# A nanobody against the strands of NapD

## The starting design and its pose

The starting design is a 126-residue nanobody (VHH) that lays all three CDR loops against the strands of NapD, a chaperone from Pseudomonadota. All structures here are models, and the outcomes drawn from them are predictions, not measurements.

Target sequence: MSHEQTEDEGYIGCIVGAVVQLKPDTATETGQQLAACAGVEIHGEDEQSRLVITMEAATSKAALKLTEQIQNMDGVLSVTPVYQHCEENQQQDQQGGWKWR

Starting nanobody: QVQLVESGGGLVQPGGSLRLSCAASGSTFIPLLRGWYRQAPGKQRELVAHITILGSTRYADSVKGRFTISRDNAKNTVYLQMNSLKPEDTAVYYCNEKSFKVSLGPGIRAEEYDSWGQGTQVTVSS

Numbering is sequential along each chain and follows no antibody scheme. In CDR1, I30, L32 and L33 rest on target H43, Y83 and H85, respectively. CDR2 hydrogen-bonds to target E56 through T52, S56 and the backbone of L54. CDR3 spreads F100, V102, L104, I108 and A110 over a largely nonpolar surface that includes target G17, V19, V52 and V82.

Mutations are always in the nanobody. Each candidate is compared with its parent, the best design so far, and replaces it only by ranking better.

## CDR1, CDR2 and their neighbors

I53Y, in CDR2, leaves predicted binding essentially unchanged. The tyrosine keeps the isoleucine's contact with target H43 and also reaches target E41. However, the pose shifts, binder L54 leaves E41, and binder S56 loses its hydrogen bond to target E56, so gains and losses may cancel.

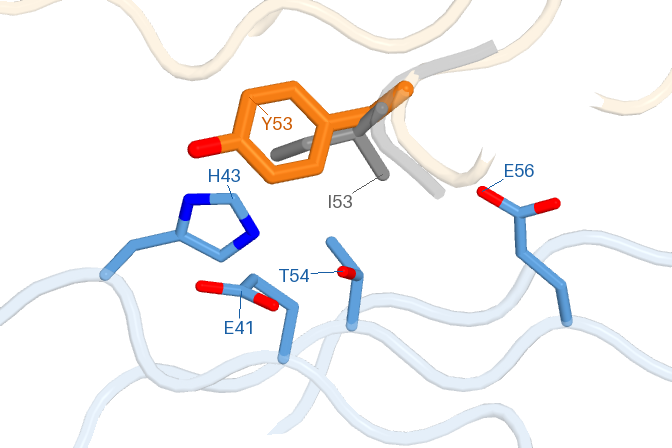
I53Y beside target E41, H43 and E56, with the old side chain gray, the new one orange and target residues blue. In every panel, a dashed line is a polar contact in that particular model; the description keeps to bonds found in a majority of the models.

L32Y+I108T+Y113H ranks about level with the parent. In CDR1, Y32 adds contacts with target I15 and H85, and both it and binder E112 gain hydrogen bonds to target Y83. CDR3 loosens, perhaps offsetting this: T108 only grazes the target where isoleucine lay on V19 and T80, and binder G105 loses its backbone hydrogen bond to target R50. Position 113 gives up a marginal contact with target W100.

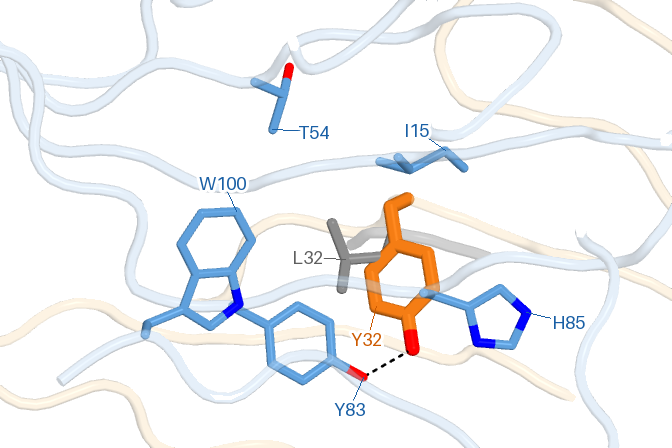
L32Y with target I15, Y83 and H85.

## Around the target's valines

L104Q+A110M+D114F, all in CDR3, is computed to be strongly unfavorable. In the parent, L104 lies against target V19, D46 and R50, A110 sits on target V82, and D114 just brushes target W100. The candidate cannot be placed reliably, so there are no new contacts to explain the result.

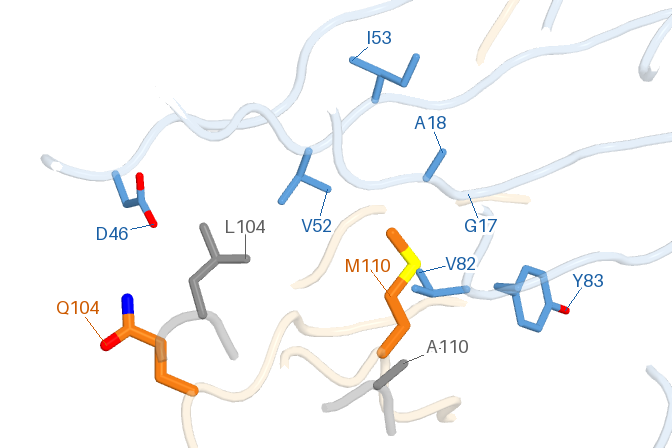
L104Q and A110M near target D46, V52, V82 and Y83.

I30M, in CDR1, ranks worse. Methionine retains the contact with target H43 and extends to target V52. The contacts do not explain the drop, though a flexible side chain generally costs more to hold still than a branched one.

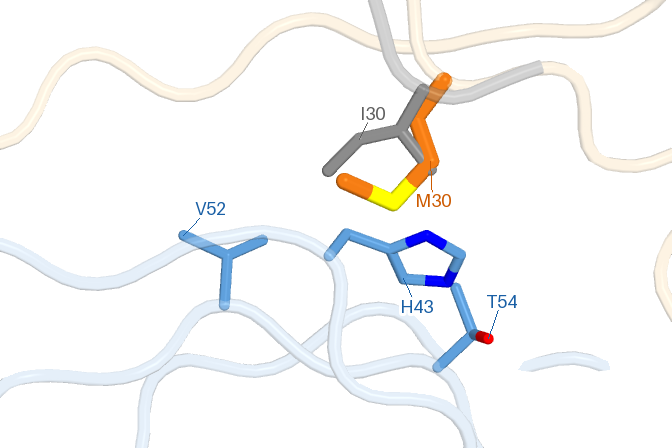
I30M with target H43, V52 and T54.

With L104Q+A110I+D114G, predicted binding is sharply reduced. Again no dependable pose emerges. Both CDR3 triples put a polar amide where leucine covered target V19 and enlarge the alanine facing target V82. Either change could disturb the fit, as could losing binder D114, but none is tested alone.

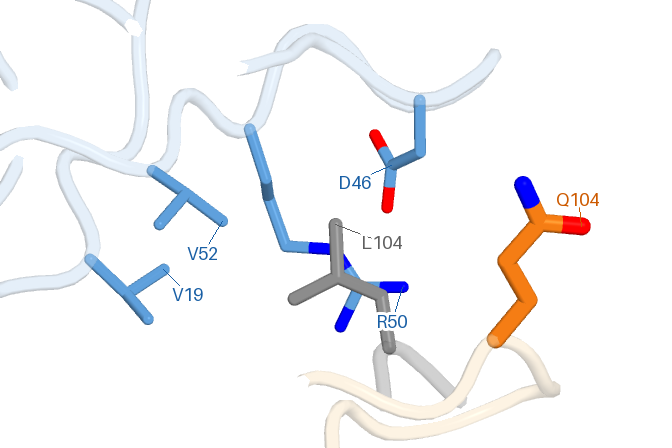
L104Q among target V19, D46, R50 and V52.

V102W makes the nanobody less likely to bind, by the model. Tryptophan still meets target V52, but the pose moves. Binder F100 trades target T54 for V52, and binder L104 loses target V19 and R50, the latter now met by binder I108. The large ring probably displaces its CDR3 neighbors.

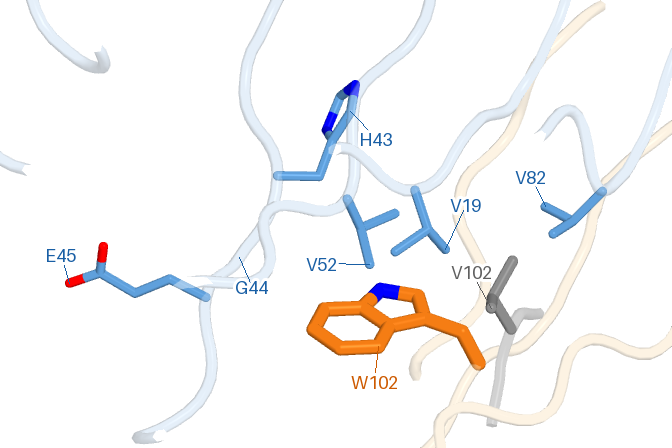
V102W near target V19, H43 and V52.

F100L ranks better and becomes the parent. Phenylalanine at this CDR3 position spans target G17, T54 and Y83, whereas leucine keeps only Y83. The smaller footprint offers no clear explanation for the gain.

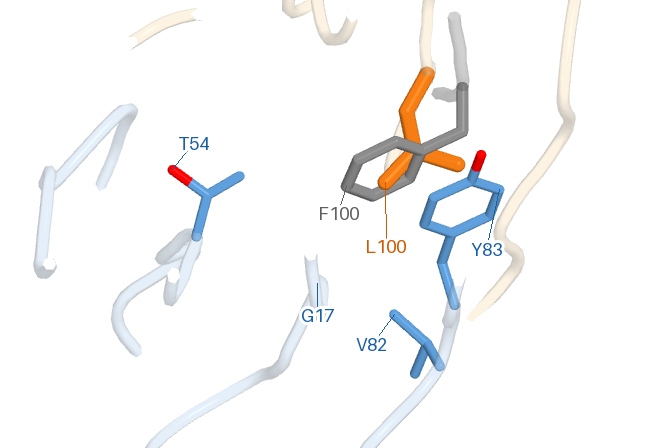
F100L with target G17, T54, V82 and Y83.

## The flanks of CDR2

I30H+H50N+R58I is far inferior by the score. In the current parent, binder R58 forms a salt bridge with target E87; isoleucine instead lies against target Y11 and W100. Position 50 swaps a faint contact with target E87 for one with W100, and H30 touches target V52 as well as H43. Losing the charge pair may contribute, but the three mutations are not separated.

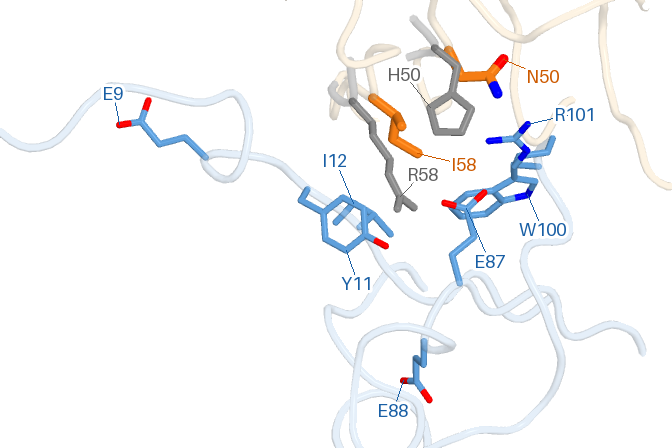
R58I and H50N near target Y11, I12, E87 and W100.

## The CDR3 face and adjoining CDR1

L104Y+I108T ranks much worse. Tyrosine keeps the leucine's contacts with target D46 and V52 but leaves V19 and R50 for G44, while position 108 stays on target V19. The pose shifts and binder L54 loses its backbone hydrogen bond to target E56, suggesting that the disturbance spreads to CDR2.

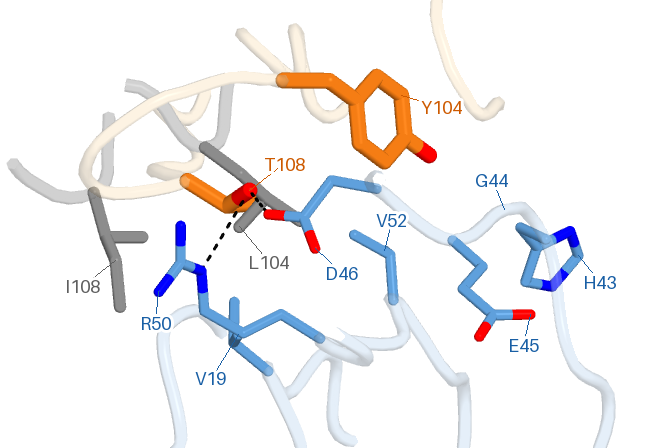
L104Y+I108T with target V19, G44, D46, R50 and V52.

For L100K+A110W, predicted binding is greatly reduced. The parent's L100 and A110 rest on target Y83 and V82, but the candidate has no trustworthy pose. A charge on a nonpolar surface and a bulky ring in an alanine's space are both plausible causes.

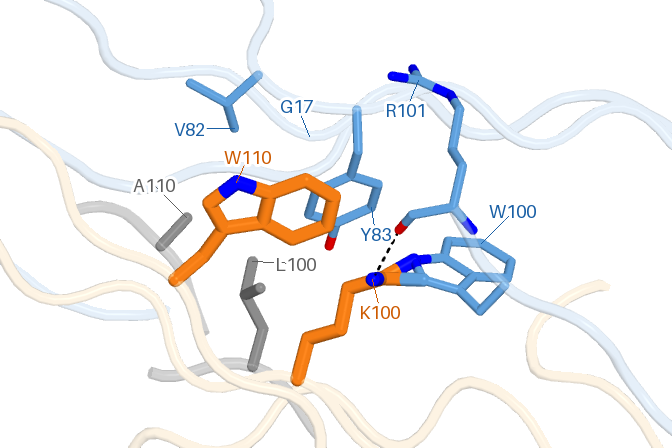
L100K+A110W near target G17, V82 and Y83.

V102T is computed to be highly unfavorable. Threonine has nearly the shape of valine and still touches target V52, yet binder L54 loses its backbone hydrogen bond to target E56. The likely cost is a hydroxyl placed against a hydrophobic partner. Together with V102W, this suggests that position 102 needs to be both compact and nonpolar.

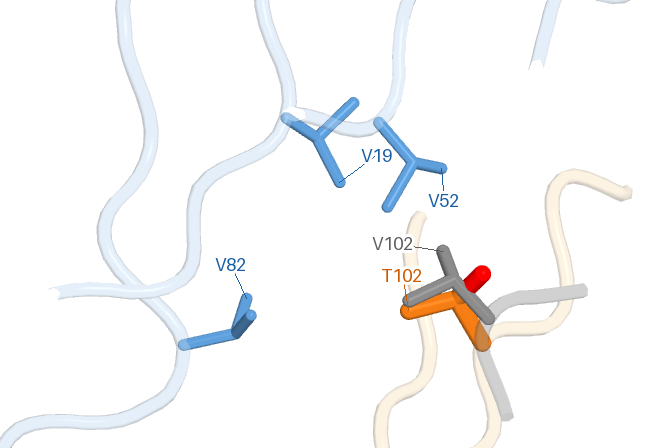
V102T with target V19, V52 and V82.

L32V+Y59I+L100F improves predicted binding, and all three mutations are carried forward. V32 keeps target Y83 and adds I15, the restored F100 regains target G17 and T54, and binder K98 picks up target H85. Position 59 makes no lasting contact before or after. Since leucine ranked better at 100 earlier, either that preference depends on its surroundings or the other mutations outweigh the reversal.

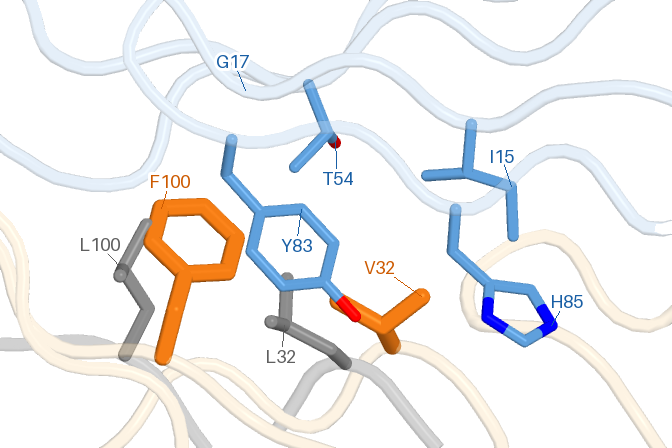
L32V and L100F beside target I15, G17, T54, Y83 and H85.

## CDR2 and the target's glutamates

R58I+E112W makes little difference to the ranking. Position 58 moves from target G10 and I12 to target W98. In CDR3, W112 keeps target Y83 and adds packing and a hydrogen bond to the backbone at target V82, but the pose shifts and binder L33 leaves target I12. R58 has no salt bridge to lose in this parent, which may be why its replacement is tolerated here.

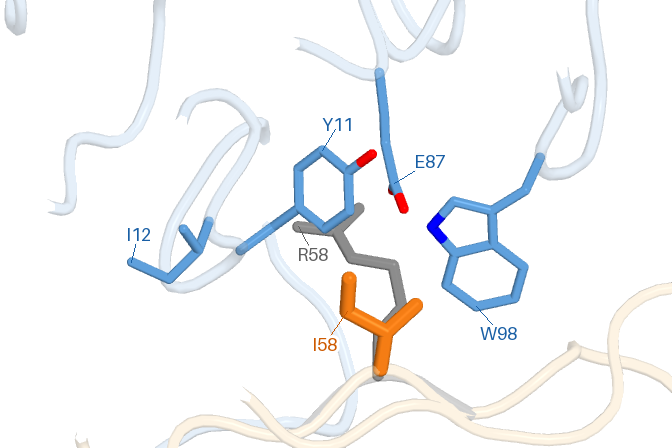
R58I near target Y11, I12, E87 and W98, with the old binder laid onto the new pose.

I53T is computed to be neutral. Packing against target H43 gives way to a hydrogen bond with target E41, while binder I30 and I108 gain target V52 and T80, respectively. This edge appears to accept either a polar or a nonpolar contact.

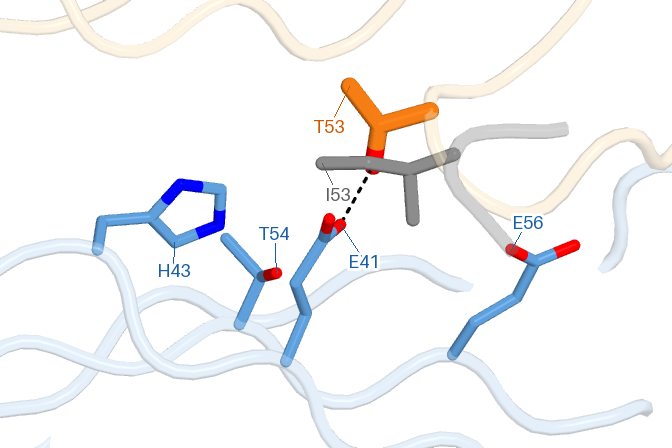
I53T with target E41, H43, T54 and E56.

After L54R+L104R, predicted binding is about unchanged. R54 keeps the leucine's contacts with target G39, E41 and E56, adding a salt bridge to E41 and a hydrogen bond to the target's V40 backbone. R104 lets go of target V19, D46, R50 and V52. A CDR2 gain may be masking a CDR3 loss, though the pair does show that L104 can be replaced in some settings.

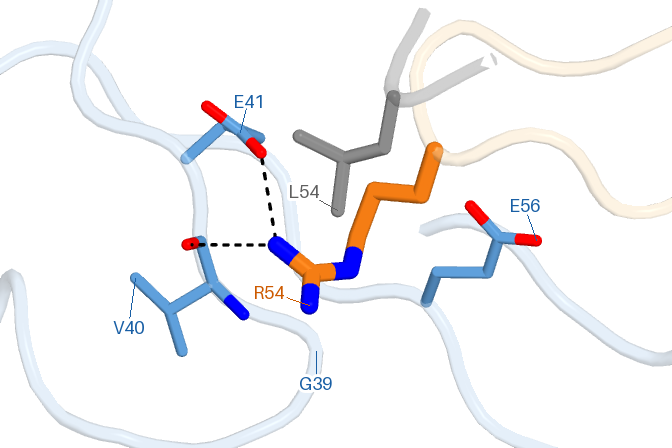
L54R beside target G39, V40, E41 and E56.

T52S+I53Y is superior by the score and becomes the parent. Serine keeps the hydrogen bond to target E56 while shedding the threonine's packing on target I12, I15 and E56. Tyrosine again adds target E41 to H43. As the pose shifts, binder S56 loses its bond to E56, but binder H50 bonds to target E87, and binder I30 and L33 reach target V52 and I15. I53Y alone was neutral in the starting design, so the smaller serine may help the loop settle, although T52S is never tested alone.

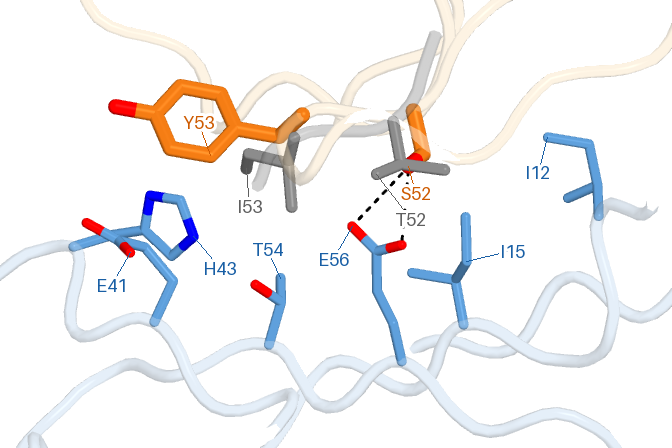
T52S+I53Y with target I12, I15, E41, H43 and E56.

## Nonpolar contacts in CDR1 and CDR3

L33T+V102W is much less likely to bind, by the model. Binder L33 covers target I12, I15 and H85, which threonine only skims. W102 stays on target V52, but binder L104 again loses target V19 and R50. New contacts from binder V32 and E112 to target H85 and Y83 apparently cannot make up for looser packing in both loops.

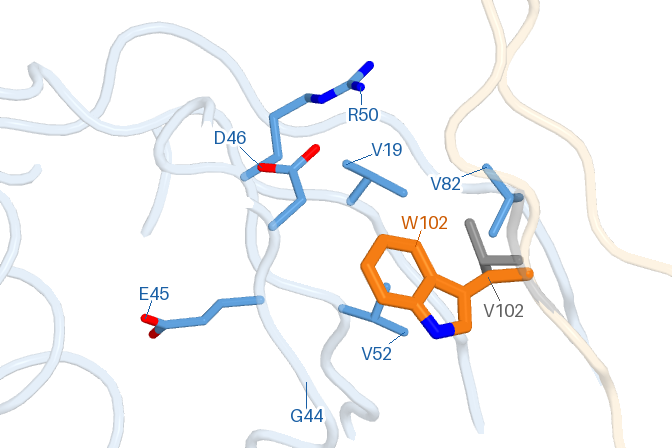
V102W among target V19, D46, R50 and V52.

## The whole interface

The best design is the starting nanobody with L32V+T52S+I53Y+Y59I. It ranks far better than the start, and its interface is modeled with confidence.

Final nanobody: QVQLVESGGGLVQPGGSLRLSCAASGSTFIPVLRGWYRQAPGKQRELVAHISYLGSTRIADSVKGRFTISRDNAKNTVYLQMNSLKPEDTAVYYCNEKSFKVSLGPGIRAEEYDSWGQGTQVTVSS

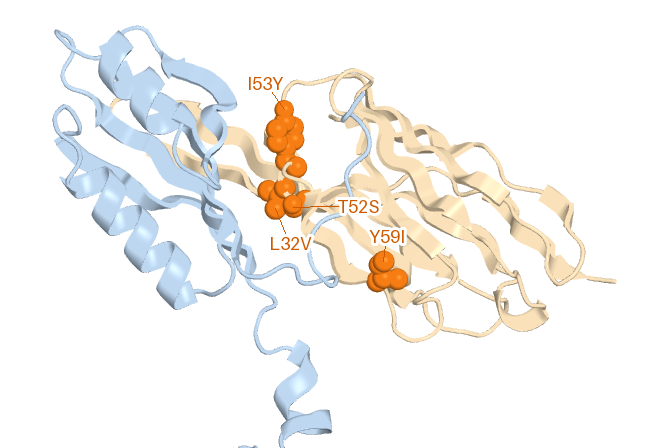
The final complex, with the target pale blue, the binder pale orange and side chains that differ from the start as orange spheres.

The predictions favor nonpolar coverage of NapD's strands. In CDR3, that means V102 on target V52, L104 and I108 around target V19, A110 on target V82, and phenylalanine or leucine at 100 against target Y83. In CDR1, it means I30 on target H43, with V32 and L33 around target I15.

Along the acidic edge, the best model has binder S52 and the L54 backbone bonded to target E56, binder Y53 across target E41 and H43, and binder H50 and R58 paired with target E87.

The changes most clearly predicted to hurt are a bulky or polar residue at binder position 102 and methionine at 30. Enlarging A110, placing lysine at 100, glutamine or tyrosine at 104, or threonine at 33 also looks unfavorable, as does I30H+H50N+R58I, but that evidence comes only from combined mutations.